# Mutating a minibinder against bleomycin resistance protein

Target, bleomycin resistance protein: MVNAAVTFGQPSPILRIFDDEKAREFYCHFLGFRLVWEHRFEPGLPLYAEVERAGLRLHLSGHHGDACPGSTVFVRMTGIRAFQAELLARNYGFARPGIEALPWGLVMEIADPFGNRLRFCEETPEA

Starting binder, 70 residues: NIEEYMDYLEDNLFSYYKPIQKDLKKIVKKYKGDLKLAREKLYEFIEENVDEKLLDDLKDMIETFIYNFQ

Folding the sequences together gives this model.
Amino acid sequence: MVNAAVTFGQPSPILRIFDDEKAREFYCHFLGFRLVWEHRFEPGLPLYAEVERAGLRLHLSGHHGDACPGSTVFVRMTGIRAFQAELLARNYGFARPGIEALPWGLVMEIADPFGNRLRFCEETPEA
Amino acid sequence: NIEEYMDYLEDNLFSYYKPIQKDLKKIVKKYKGDLKLAREKLYEFIEENVDEKLLDDLKDMIETFIYNFQ
Repeated sequence: MVNAAVTFGQPSPILRIFDDEKAREFYCHFLGFRLVWEHRFEPGLPLYAEVERAGLRLHLSGHHGDACPGSTVFVRMTGIRAFQAELLARNYGFARPGIEALPWGLVMEIADPFGNRLRFCEETPEA
Repeated sequence: NIEEYMDYLEDNLFSYYKPIQKDLKKIVKKYKGDLKLAREKLYEFIEENVDEKLLDDLKDMIETFIYNFQ
């Protein structure tokens, strides 16, 4: 089996975190992701985890060098107003996400506790 | 607003290593309005007061904080 066709799955962006509990509060309790798996290479080493919601997979890494500071992930989605309502009802401290109407769609950007940004966009349907 | 977002990040990022969290907050408050100087003082503090094995992660944390307010 030397020349099997190359395929790629959906990418999983890796986001730098600095606190395991605050990451769980934001991604799981606030944004509604589920924890798929977590790993530490040894006790006391930084967490590396995968979270997932509705087909969006993210990796959360406490490791130096795994991700750039202040990363932004652009996420196409549907149901953005329902998602906004869900998030507002959860009353997470600072985050009160708003929707901006742009020519290409509705955009809601949410900053995590570590300076990363998730930019959700429900694109305007094409005619 | 910007001040609320700065407080939010300070609380979340600087809690990474709690023994110095208050010291880092004091430095940011003292040098607010001059991020270049604040950055220099934050680095100076951790290099003088924290175990060398933590410096890479703490520098990542400081750069993340500064990046959001440049």

The site consists mostly of target loops, with nonpolar F18, P69, F94, P113 and F114 alongside polar H64. A target strand supplies R16 and a helix supplies K22. The binder meets this surface with helices 1 and 4.

All structures and outcomes here come from computation, with nothing measured. Each mutant is built on the best binder so far, called the baseline, and compared with it.

## Y16→V/M61→A

How does Y16→V/M61→A alter the way the binder recognises the target?

Prediction: Recognition improves, and this mutant becomes the baseline. Positions 16 in helix 1 and 61 in helix 4 both still touch target F18. Binder S15 gains a hydrogen bond and K18 a salt bridge to target D19, while binder N12 reaches target F114. Smaller side chains may let the helices settle closer, though neither mutation can be credited alone.

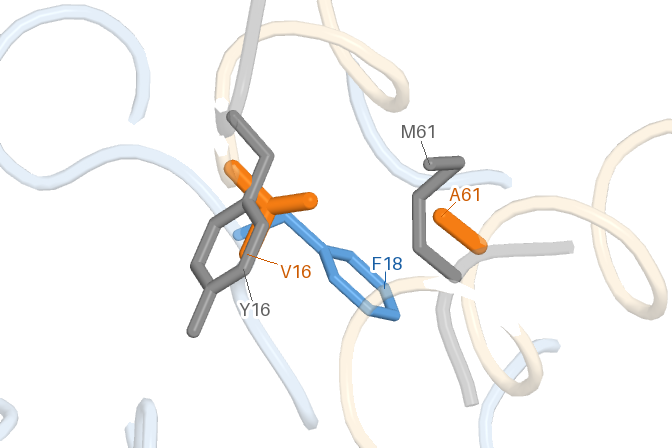
Y16→V/M61→A beside target F18, with old side chains gray, new ones orange and target residues blue. In every panel, a dashed line is a polar contact in that particular model; some don't hold up in repeat predictions, and the text doesn't count them.

## D57→F/T64→F

What does D57→F/T64→F mean for target engagement?

Prediction: Probably far weaker engagement. In baseline helix 4, D57 forms a salt bridge with target R16, and T64 rests against target P69. The mutant has no reliable placement. Lost charge or added bulk could be responsible, and this pair cannot separate them.

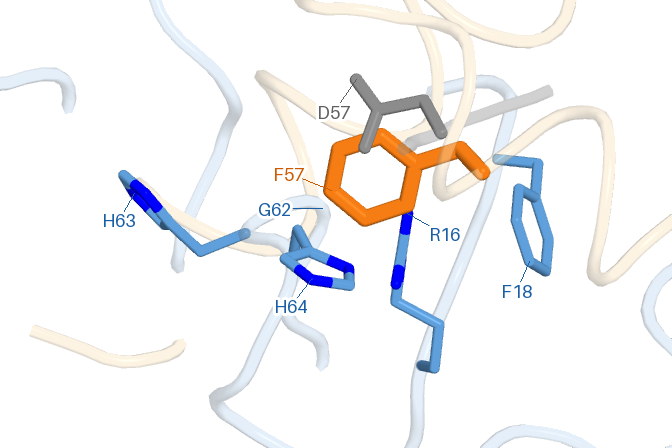
D57→F overlaid on the baseline pose, near target R16, F18 and H64.

## L13→W/K18→N

Is L13→W/K18→N tolerated without loss of affinity?

Prediction: No, expected affinity falls sharply, and the binding mode is uncertain. L13 in helix 1 lies against target F18 and F114, while the binder's loop residue K18 pairs with target D19. Tryptophan may crowd the rings, and neutral asparagine cannot keep the salt bridge.

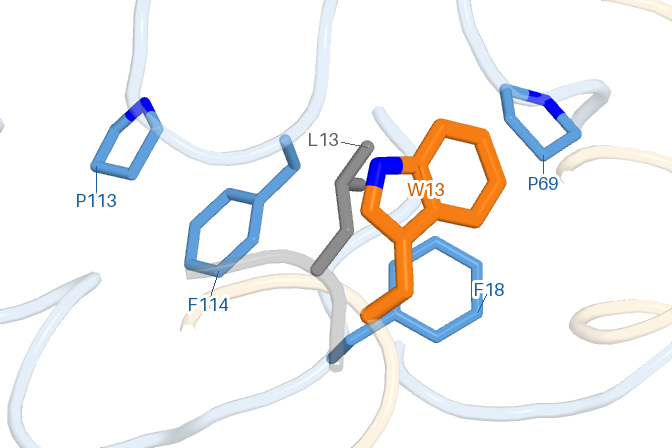
L13→W among target F18, P69, P113 and F114.

## D60→N

Is D60→N predicted to improve on the baseline?

Prediction: No, a large step backward. D60 in helix 4 touches target F18, forms a salt bridge with target R16 and hydrogen-bonds to target H64. Asparagine has nearly the same shape yet yields no convincing complex, suggesting that the negative charge matters.

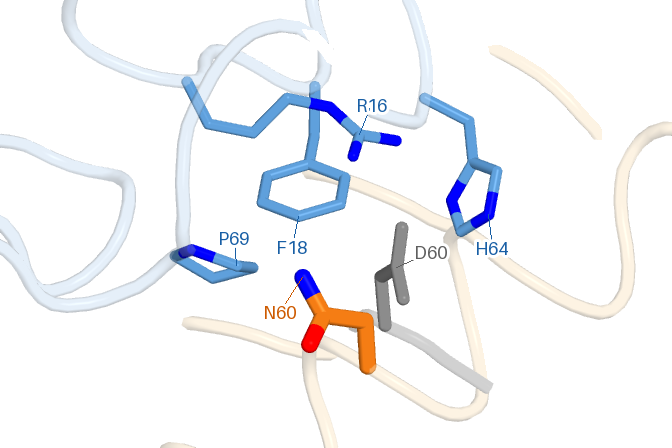
D60→N overlaid on the baseline pose, near target R16, F18 and H64.

## D60→A

How does D60→A affect recognition?

Prediction: Recognition worsens greatly, with no dependable pose. Alanine can reproduce neither of aspartate's polar links to target R16 and H64, which again points to a need for the carboxylate.

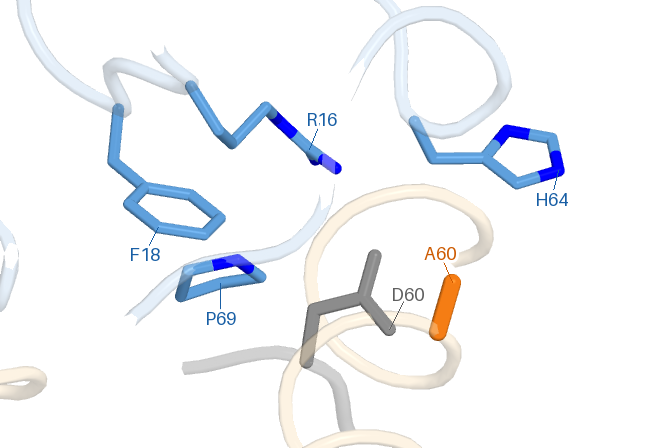
D60→A beside target R16, F18 and H64.

## D56→Y

What is the consequence of D56→Y for engagement?

Prediction: Probably much weaker engagement. D56 in helix 4 sits against target H64, whereas tyrosine's position is unresolved. The ring may be too large, or the acid may help attract the region around target R16.

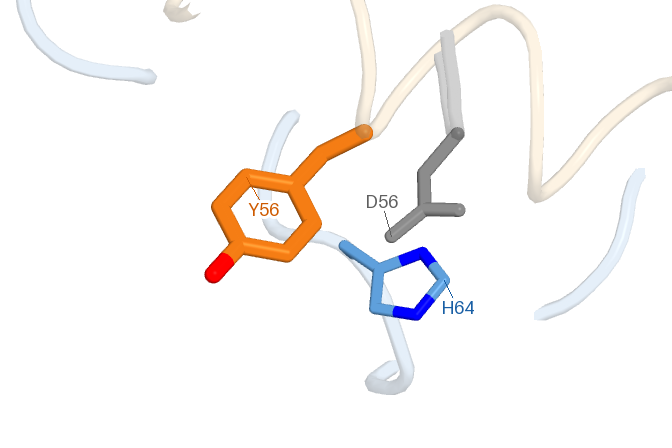
D56→Y next to target H64.

## S15→M

Can the binder accept S15→M and keep its affinity?

Prediction: No, modelled affinity drops. S15 in helix 1 hydrogen-bonds to target D19. Methionine has no hydroxyl to donate that bond, a plausible reason why the mutant cannot be placed with confidence.

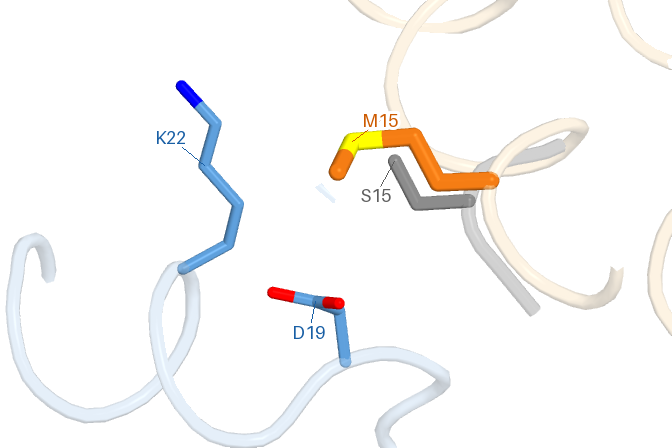
S15→M near target D19 and K22.

## L13→V/D60→W

Would L13→V/D60→W be an improvement on the baseline?

Prediction: No, a major setback, leaving the fit uncertain. Valine shortens the side chain touching target F18 and F114, while tryptophan replaces the acid serving target R16 and H64. The earlier D60 mutants suggest that losing the acid could suffice, so valine's effect is unknown.

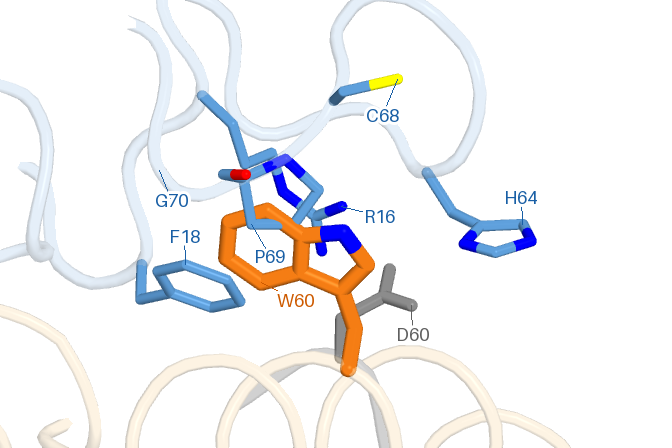
D60→W overlaid on the baseline pose, near target R16, F18 and H64.

## S15→A/A61→F

How does recognition respond to S15→A/A61→F?

Prediction: It becomes far worse, and no clear arrangement emerges. Alanine removes the hydroxyl that bonds to target D19, and phenylalanine adds bulk where binder A61 meets target F18. Either could be harmful.

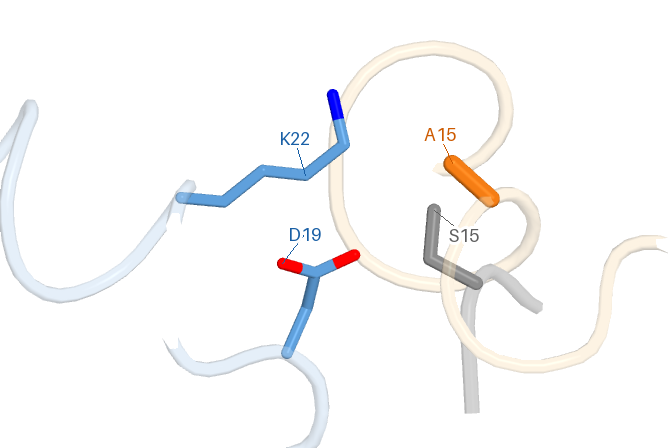
S15→A overlaid on the baseline pose, near target D19 and K22.

## T64→F

What does T64→F alone do to engagement?

Prediction: Probably far stronger engagement, and the mutation joins the baseline. Threonine touches only target P69, but phenylalanine spans target R16, F18, C68 and P69, apparently filling a largely nonpolar space. Binder N12 gains a hydrogen bond to the backbone of target P113, and binder Y67 settles against target P69 and G70. This implicates D57→F in the earlier double mutant's decline.

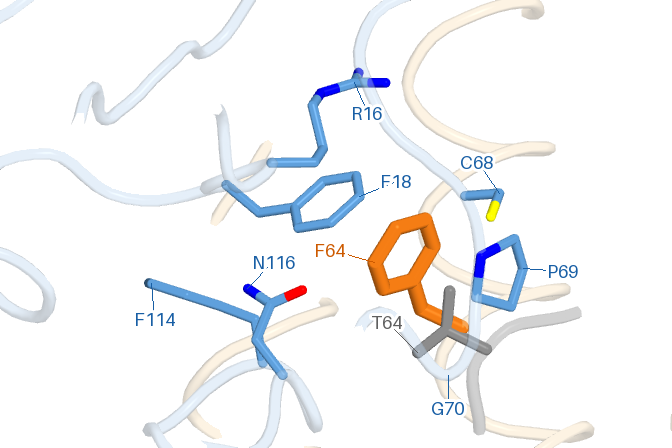
T64→F among target R16, F18, C68 and P69.

## A61→K

Is A61→K tolerated with affinity intact?

Prediction: No, computed affinity is much lower, with no trustworthy pose. Alanine's methyl group lies against target F18, where a long, charged lysine probably suits neither the space nor the nonpolar surface.

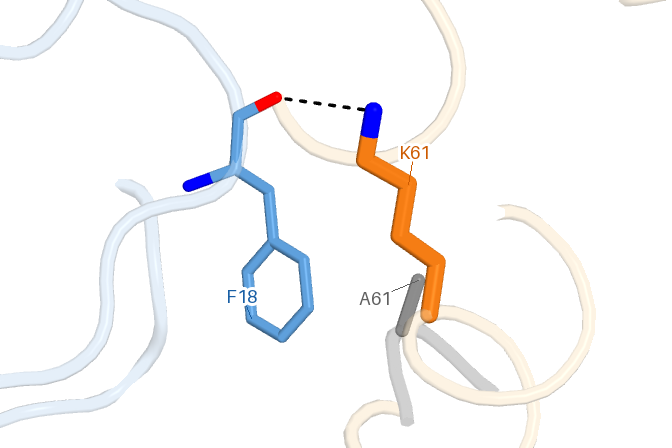
A61→K beside target F18.

## Y8→I

Is Y8→I expected to outperform the baseline?

Prediction: No, it falls far behind. Y8 in helix 1 nestles against target Y92, F94 and P113, while isoleucine's contacts cannot be assigned. A shorter, branched side chain may cover these rings less well than a flat aromatic one.

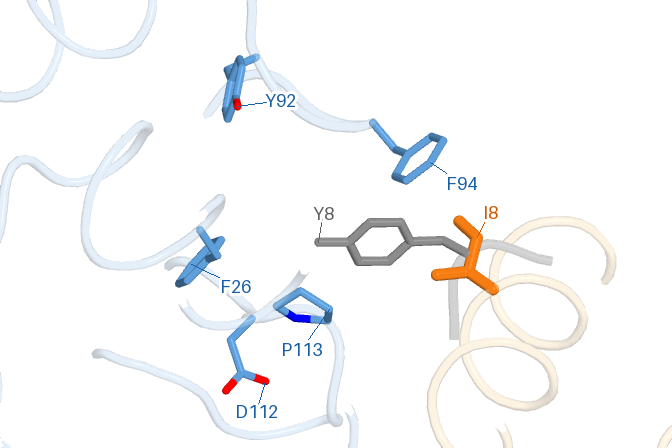
Y8→I near target Y92, F94 and P113.

## Y8→M

How does Y8→M change recognition?

Prediction: Recognition worsens sharply, and the complex is again poorly defined. Flexible methionine also fails to replace tyrosine against target Y92, F94 and P113, so hydrophobicity alone seems insufficient.

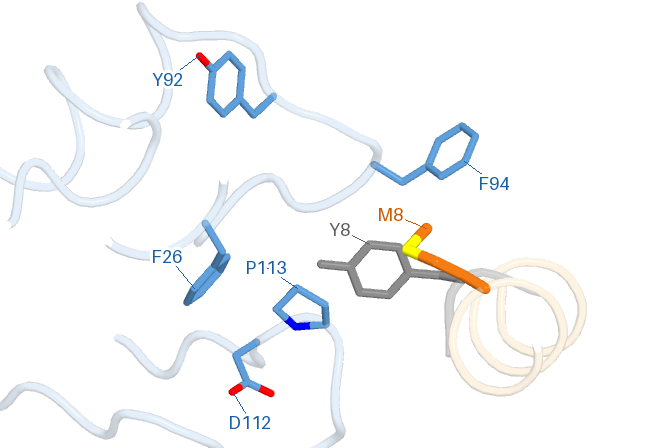
Y8→M near target Y92, F94 and P113.

## E4→Y/V50→L

What follows for engagement from E4→Y/V50→L?

Prediction: Probably much weaker engagement, with no settled binding mode. E4 in helix 1 only grazes target F94, and V50, in a binder loop, makes no consistent target contact. These contacts do not explain the loss.

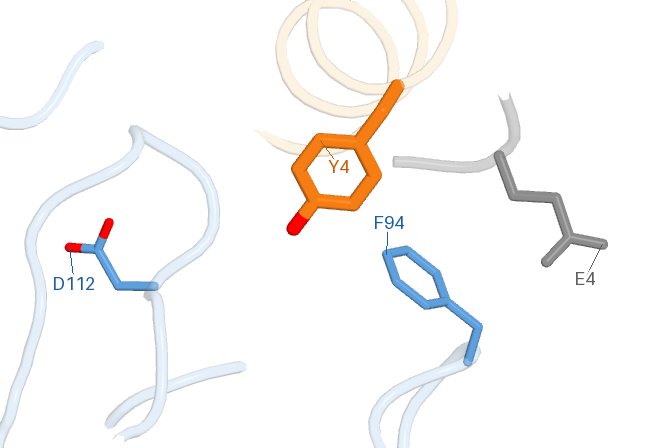
E4→Y overlaid on the baseline pose, near target F94 and D112.

## S15→H

Does S15→H preserve affinity?

Prediction: No, predicted affinity drops steeply, and the placement is doubtful. Histidine can donate hydrogen bonds, but its ring may not fit where the small serine reaches target D19.

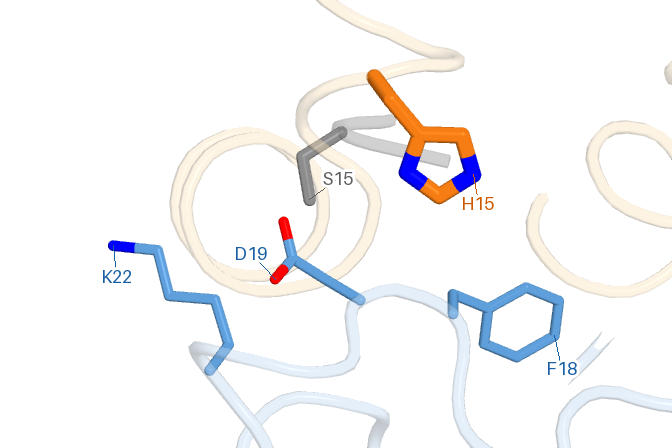
S15→H overlaid on the baseline pose, near target F18, D19 and K22.

## S15→R

Is S15→R likely to improve on the baseline?

Prediction: No, a long step backward. Arginine could in principle replace serine's hydrogen bond to target D19 with a salt bridge, but no credible complex appears. Its length, or repulsion from target K22, may interfere.

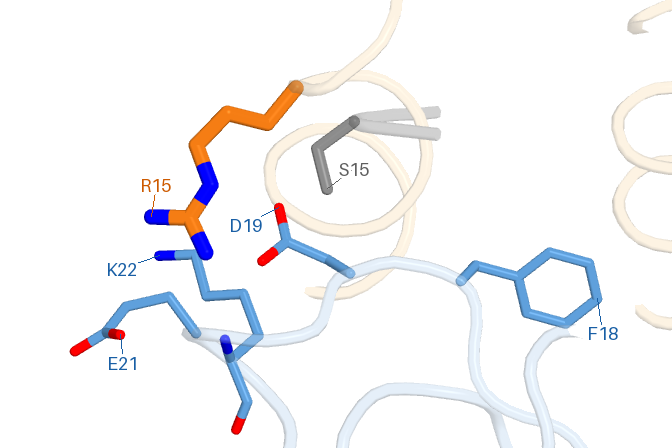
S15→R overlaid on the baseline pose, near target D19, E21 and K22.

## E10→S

How does E10→S alter recognition?

Prediction: Recognition improves, and the mutation is kept. Neither side chain at this helix 1 position touches the target consistently, but neighbouring binder D11 gains a salt bridge with target K22. The benefit seems indirect, perhaps through a change in local charge.

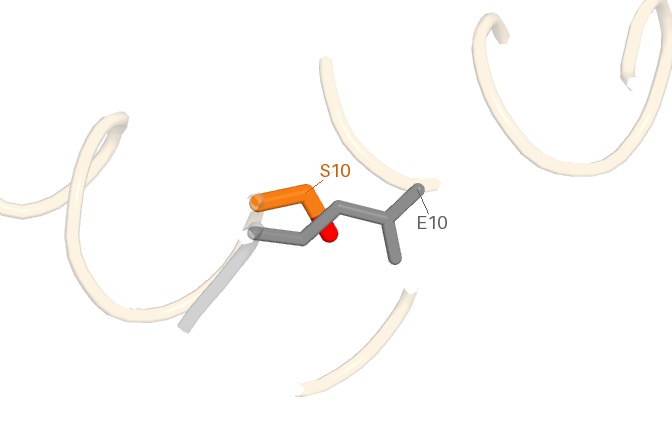
E10→S, with no target residue close enough to draw.

## What does this target want from a binder?

The best design carries Y16→V/M61→A, T64→F and E10→S, and is predicted to be far better than the start, with a confidently modelled interface.

Final binder: NIEEYMDYLSDNLFSVYKPIQKDLKKIVKKYKGDLKLAREKLYEFIEENVDEKLLDDLKDAIEFFIYNFQ

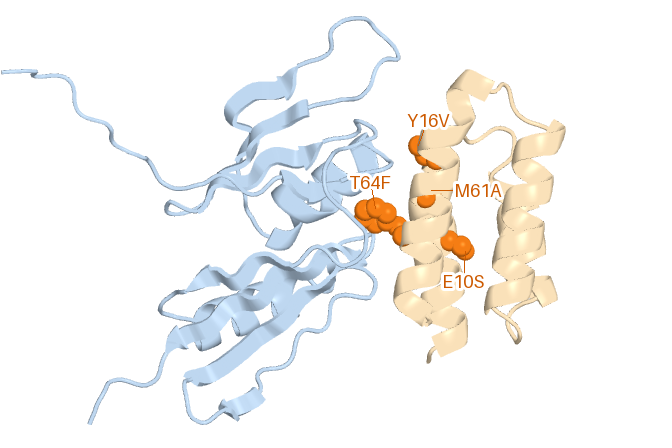
The final complex, with the target pale blue, the binder pale orange and mutated side chains as orange spheres.

The predictions favor nonpolar cover around target F18, sized to each position: leucine at binder 13, compact valine and alanine at 16 and 61, and phenylalanine at 64, which also reaches target P69. They prefer tyrosine to isoleucine or methionine at binder 8, against target F94 and P113.

Among polar contacts, they favor acids at binder 57 and 60 facing target R16, aspartate at 56 beside target H64, and a small serine at 15 bonding to target D19. Binder K18 also pairs with target D19, and binder D11 and N12 engage target K22, although no mutant isolates these contacts. Just off the interface, serine is preferred to glutamate at binder 10.

The predictions argue against neutralising binder D60, removing the ring at 8, or putting bulky side chains at 15, 56, 57 or 61. Added bulk is rewarded only at 64, where the target appears to have room for it.